The target was large ribosomal subunit protein bL17 from unclassified Elusimicrobiota.

Target sequence, possibly a single domain: MKNVKNRKIGRETQHRFSTLRSLSTALIENESIKTTLPKAKELVKYASKIITKAKKGGLANRRLVLRDIKSSLAISKLFGPLSERFKDRPGGYTRIYKLGRRVSDGSEMAIVKLVE

Starting nanobody, numbered sequentially along the chain: QVQLVESGGGPVEAGGSLRLSCAASGRTSSIILMAWFRQAPGKEREFLSVLRWNDGRTSIADSVKGRFTMSRDPAKITVYLQMNGLKPEDTAVYYCAALSVDLDLDDVSADDFDDWGQGTQVTVSS

Modelled complex:
Amino acid sequence: MKNVKNRKIGRETQHRFSTLRSLSTALIENESIKTTLPKAKELVKYASKIITKAKKGGLANRRLVLRDIKSSLAISKLFGPLSERFKDRPGGYTRIYKLGRRVSDGSEMAIVKLVE
Amino acid sequence: QVQLVESGGGPVEAGGSLRLSCAASGRTSSIILMAWFRQAPGKEREFLSVLRWNDGRTSIADSVKGRFTMSRDPAKITVYLQMNGLKPEDTAVYYCAALSVDLDLDDVSADDFDDWGQGTQVTVSS
């Protein structure tokens, strides 16, 4: 039964993480990103872990974050202004704004923003 | 997975008050929002109030504003719904819900929430 849900587990898992890494990078760089609501929910959980690691600082945490975020701009923001902005916040670095369904296919759409 | 247990319901006379409690257990560190809903027989679940855990901010539905107040106890990972001036139309099963992502508190619906309690009955007699 393990494979019924995840028949292409290696490729689908890698594609899903590649998508999450790309969305997270864009979110950090632009502080706002539009996507489907299910992806937004995955993104906020994934990005929150990254931001929490960046706040801890140090070489070890930098290396951990670099496993997921390759953009030099995003890394600079994570360990600089975003760490400072969120230093006193214990979590909840993002917020989802629902946009309703897209007319073309009925997908529930959302914007994810970093909180100020 | 978060488990939620509501309590404090029961019969009450019109004009009376009740305080509902919802205790969370399990992976409670993942909780970002907690909310109260109710469902009267033959009706859809109605949003009542939502609380953002990190800062304690709340939003409350216009239909119960001034009568119902939501609050929390951070030490017990518990939220409360204080219900005053109860009316027969407040008769319903009251549900607690939790969510692990943040939303605009003014744009919350039942479909947003993943974890639900089993509900507690409130019956308001005239």

All structures and effects on binding described here were computed, and none was measured.

## Candidate 1: position 102

The swap D102→Q, in the binder's CDR3 loop, came out far behind the starting design in the prediction. D102 had formed a salt bridge with target R95 and a backbone hydrogen bond with target I96. With neutral glutamine, no reliable pose emerged, suggesting that the charge mattered. The starting design remained the template, the best design so far.

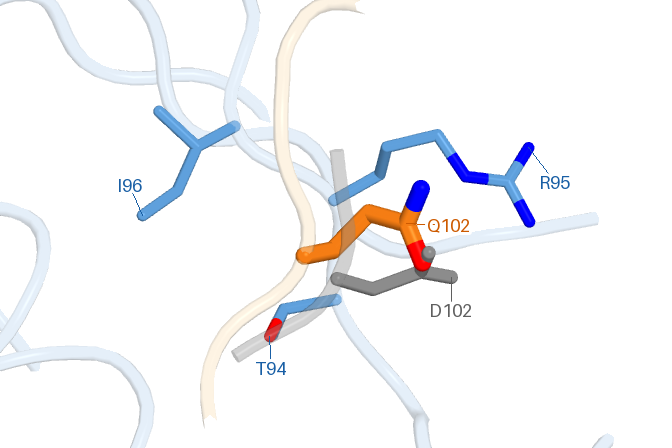
D102→Q laid onto the template's pose near target T94, R95 and I96, with the old side chain gray, the new one orange and target residues blue. In every panel, a dashed line is a polar contact in that particular model; a bond that most other predictions lack is treated as absent in the text.

## Candidate 2: positions 109 and 112

Pairing S109→N with D112→E in CDR3 put the candidate far behind. S109 had only grazed target K98, whereas D112 had formed a salt bridge with it. Although glutamate kept the charge, the binder could not be placed confidently, and neither swap could be blamed alone.

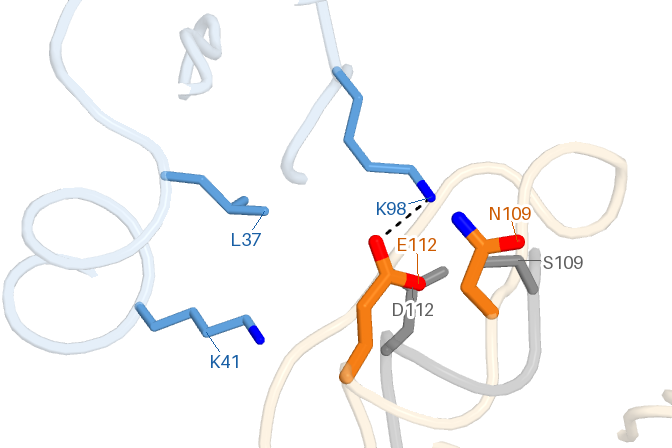
D112→E and S109→N with target L37, K41 and K98.

## Candidate 3: positions 52 and 54

The CDR2 swaps R52→N and N54→Y came out level with the template and were not kept. Y54 gained packing against target P90 and G91. Removing R52 took a positive charge away from target R95, but binder R57 now lay near that residue, perhaps preserving the repulsion.

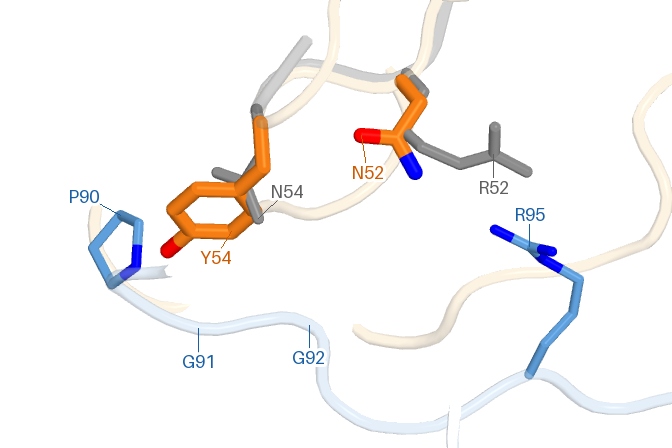
N54→Y and R52→N with target P90, G91, G92 and R95.

## Candidate 4: positions 103, 104 and 109

With L103→F, D104→W and S109→E, the prediction fell far behind. L103 and D104 had rested on I96 and Y97 of a target strand. The larger rings may have fitted poorly there, but without a dependable pose the cause stayed unclear.

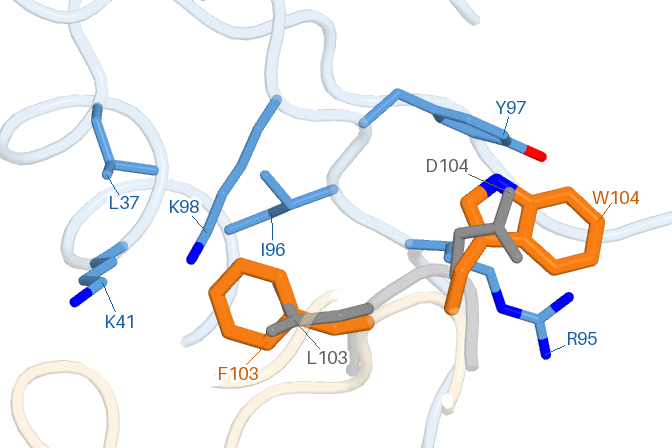
L103→F and D104→W beside target R95, I96, Y97 and K98.

## Candidate 5: position 52

R52→T alone came out far behind. It removed an apparently unfavorable positive charge beside target R95, yet left the binder without a credible placement. The contacts did not explain this loss.

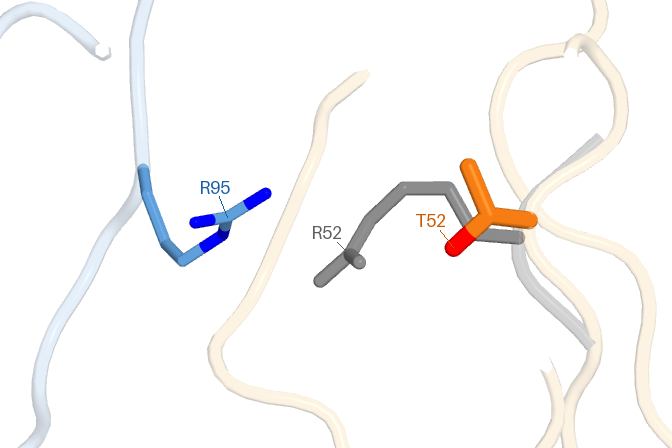
R52→T beside target R95.

## Candidate 6: position 102

The prediction placed D102→T behind the template. The binder adopted a different pose, in which T102 lay against target N30 and I33 and made a backbone hydrogen bond with target K34. As with glutamine, this suggested that the salt bridge to target R95 helped hold the original arrangement.

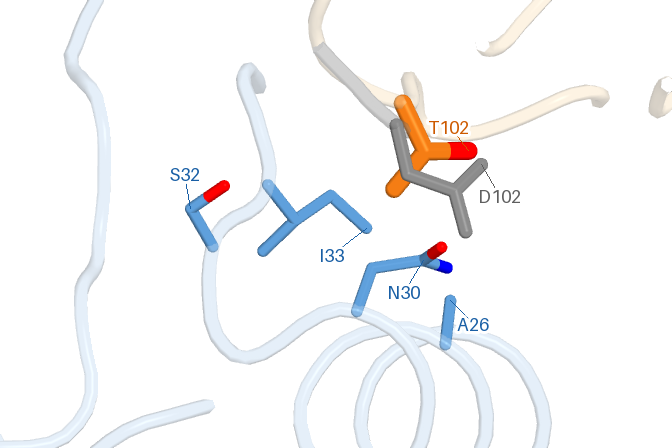
D102→T near target A26, N30, S32 and I33, with the old binder laid onto the new pose.

## Candidate 7: positions 101 and 112

V101→W with D112→W finished far behind. V101 had nestled among target K41, V44, K45 and I96, where a helix met the strand, and D112 had paired with target K98. The new pose was uncertain, and added bulk, lost charge or both could have been responsible.

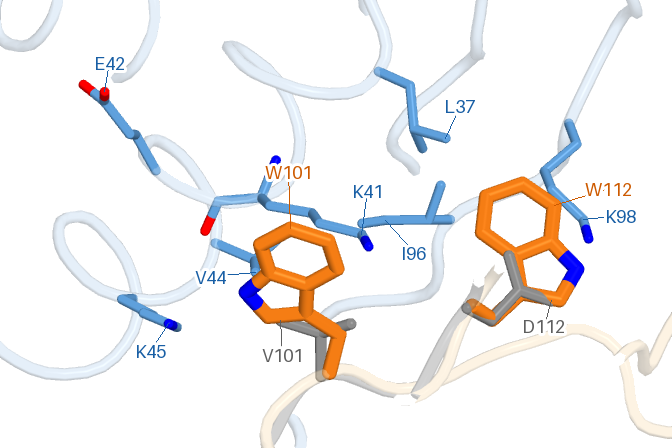
V101→W and D112→W laid onto the template's pose near target K41, V44, K45, I96 and K98.

## Candidate 8: positions 100, 103 and 104

Together, S100→D, L103→Y and D104→N came out ahead in the prediction. Where serine had only brushed K45 on the target helix, D100 formed a salt bridge. Y103 kept the packing on target I96 and also reached K98, while N104 stayed against target Y97 and added a backbone hydrogen bond with I96. Any of these gains may have contributed, and all three swaps entered the template.

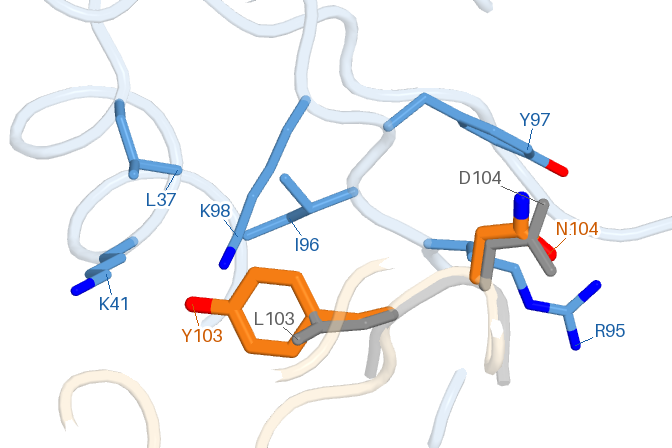
L103→Y and D104→N beside target R95, I96, Y97 and K98.

## Candidate 9: position 32

In CDR1, I32→L moved the design ahead. Isoleucine had scarcely reached target G92, whereas leucine packed against it, probably because its different branching suited the exposed glycine backbone. Binder D107 also gained a hydrogen bond to the backbone of target K98. The swap was carried forward.

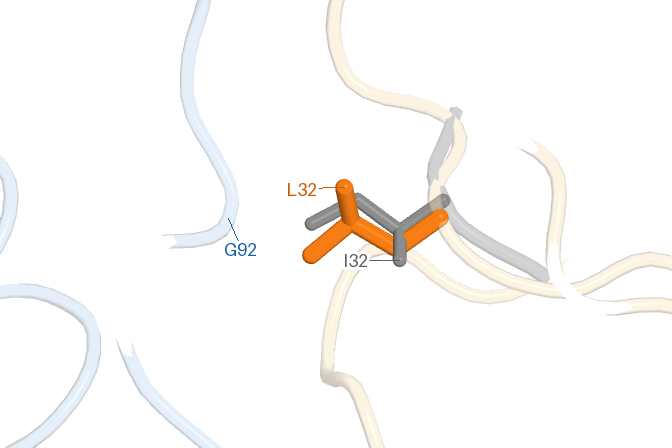
I32→L beside target G92.

## Candidate 10: positions 54 and 114

The candidate carrying N54→L and D114→E came out ahead and became the template. N54 had skimmed the target loop at R89, G91 and G92, while L54 settled against R89 and P90, whose hydrocarbon portions offered nonpolar surface. Binder position 114 made no lasting contact before or after, so L54 was the likelier contributor, although it was not tested alone.

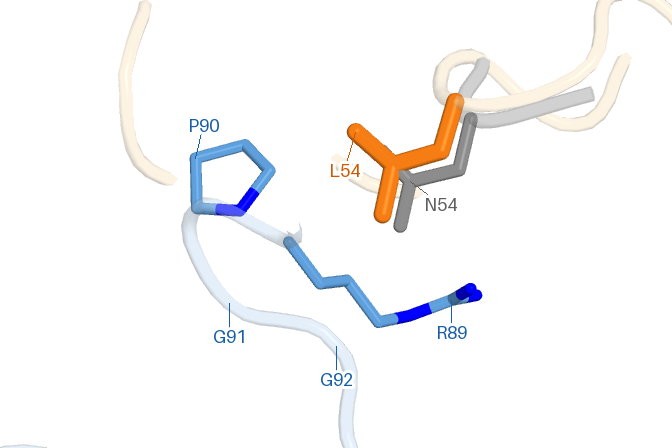
N54→L with target R89, P90, G91 and G92.

## Candidate 11: positions 52 and 102

Combining R52→Q with D102→T left the prediction far behind. Q52 replaced the like-charge encounter with a hydrogen bond to target R95, and T102 retained its packing and backbone bond. However, the salt bridge to R95 disappeared, as did the packing of binder L54 on target R89. The result again pointed to the charge of D102, without isolating it.

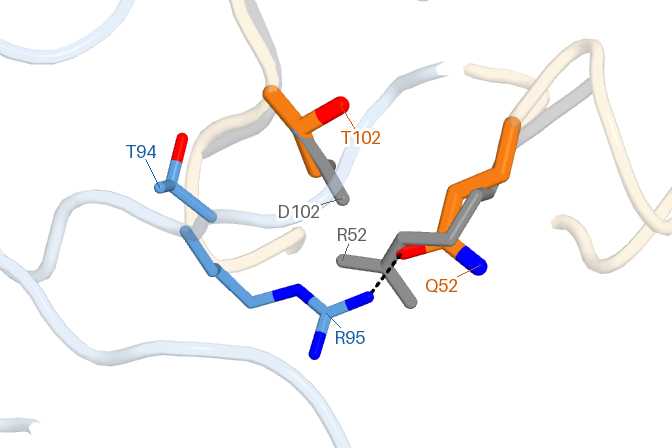
D102→T and R52→Q with target T94 and R95.

## Candidate 12: positions 101 and 104

V101→M and N104→R came out about even with the template, which was retained. M101 kept target V44 but exchanged I96 for K41, and R104 stayed on target Y97 without the backbone bond to I96. Binder R52 and D107 each lost a contact too. These losses were tolerated, for reasons the contacts did not reveal.

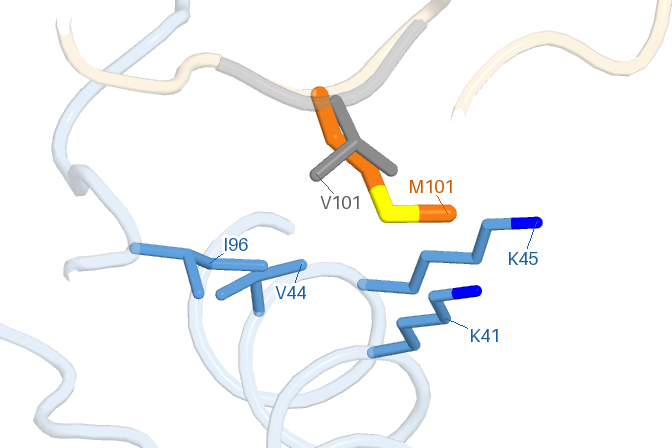
V101→M among target K41, V44, K45 and I96.

## Candidate 13: positions 100 and 109

D100→H with S109→W dropped far behind in the prediction. W109 gained packing on target K98, but H100 gave up the salt bridge to target K45, and binder D107 lost its bond to the K98 backbone. The added packing apparently did not compensate for the lost polar contacts.

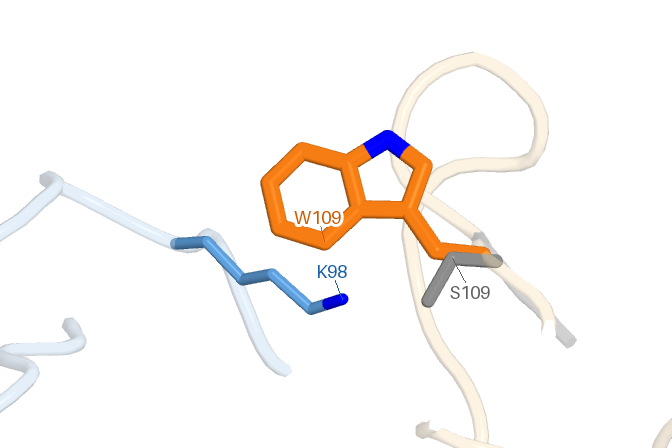
S109→W beside target K98.

## Candidate 14: positions 101, 102 and 107

The three swaps V101→M, D102→I and D107→Y came out far behind. They removed aspartates that had engaged target R95 and K98, and no trustworthy pose remained. Since M101 had been tolerated in candidate 12, suspicion fell on the other two swaps, particularly that at D102.

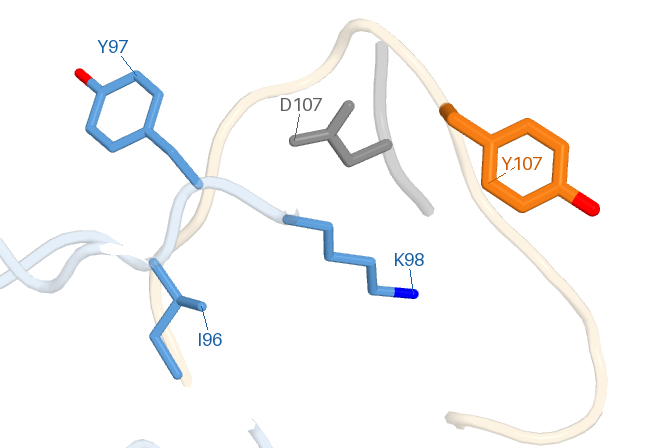
D107→Y laid onto the template's pose near target I96, Y97 and K98.

## Candidate 15: position 112

Reversing a charge with D112→K put the design far behind. The salt bridge partner of target K98 became another lysine, and the binder no longer docked convincingly. Replacing attraction with repulsion was a plausible cause.

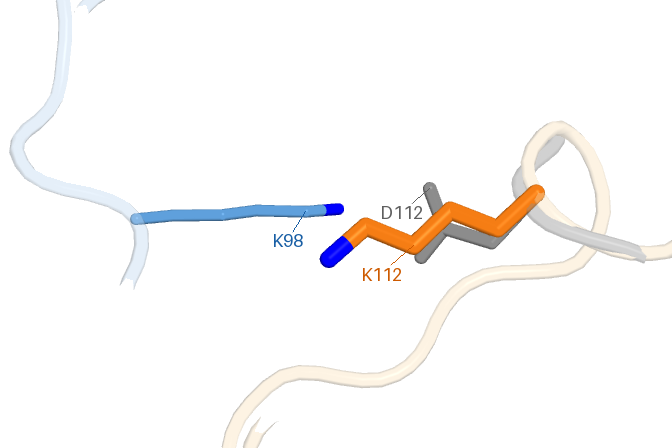
D112→K laid onto the template's pose beside target K98.

## Candidate 16: position 107

D107→G left the prediction essentially unchanged and was not adopted. Glycine lost the side chain's packing and hydrogen bond with target K98 but kept the bond made through its own backbone. The aspartate side chain therefore seemed dispensable.

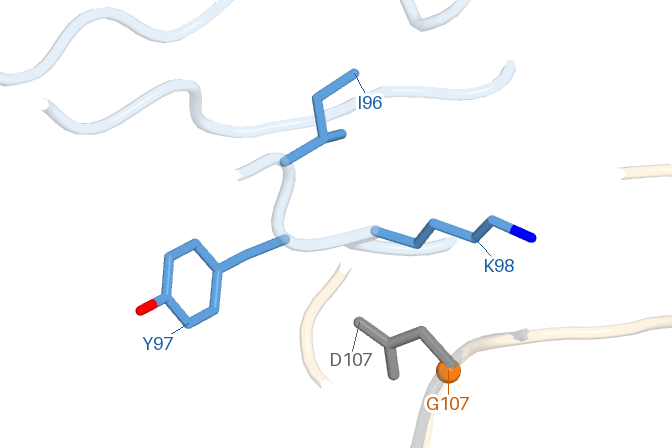
D107→G with target I96, Y97 and K98.

## Candidate 17: positions 101 and 112

With V101→Y and D112→W, the candidate came out far behind. Y101 lay along the target helix and hydrogen-bonded to K45 but lost contact with target I96. W112 rested on target K98 without a salt bridge, and binder D107 lost its hold on that lysine altogether. The aromatic contacts appeared to be poor substitutes for those displaced.

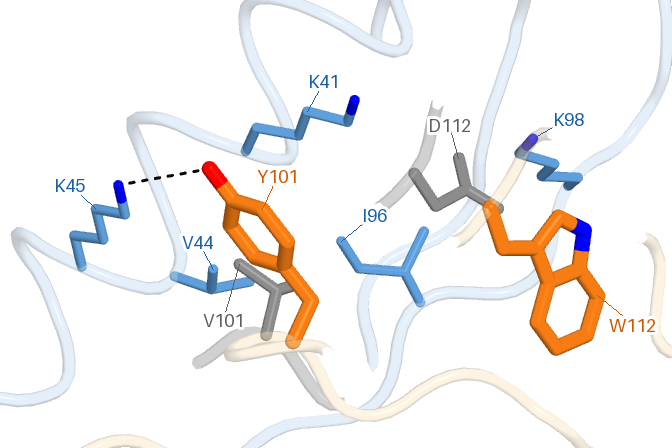
V101→Y and D112→W with target K41, V44, K45, I96 and K98.

## What the predictions favored

Candidate 10 was the best design overall, coming out far ahead of the start with a confidently predicted interface. It carried I32→L, N54→L, S100→D, L103→Y, D104→N and D114→E.

Final sequence: QVQLVESGGGPVEAGGSLRLSCAASGRTSSILLMAWFRQAPGKEREFLSVLRWLDGRTSIADSVKGRFTMSRDPAKITVYLQMNGLKPEDTAVYYCAALDVDYNLDDVSADDFEDWGQGTQVTVSS

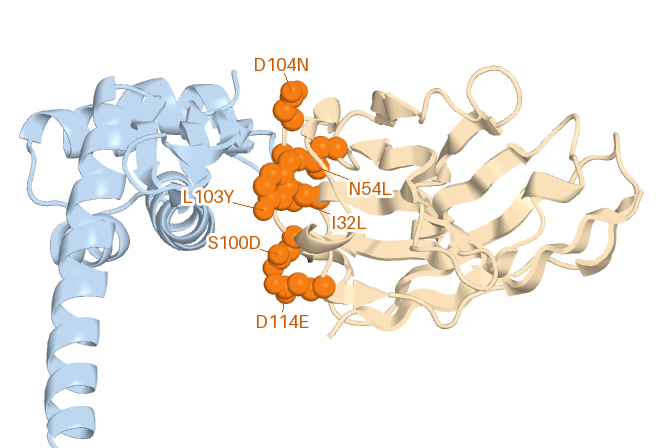
The final complex, with the target pale blue, the binder pale orange and side chains that differ from the start as orange spheres.

The predictions favored an acidic CDR3 against this basic surface, with binder D100, D102 and D112 pairing with target K45, R95 and K98, respectively. Every candidate that replaced one of these aspartates fell behind, although only positions 102 and 112 were tested singly. Binder D102 and N104 also bonded backbone to backbone with target I96, while V101 and Y103 supplied nonpolar and aromatic packing around it. Outside CDR3, leucines at binder positions 32 and 54 suited the target loop from R89 to G92.

Glycine was tolerated at binder position 107, as was methionine at 101 alongside arginine at 104. The predictions disfavored neutral residues at 102, a positive charge at 112 and threonine at 52, despite the like charge that it removed. Large aromatics at 101, 104, 109 or 112 also appeared best avoided, though they were tried only in combination with other swaps.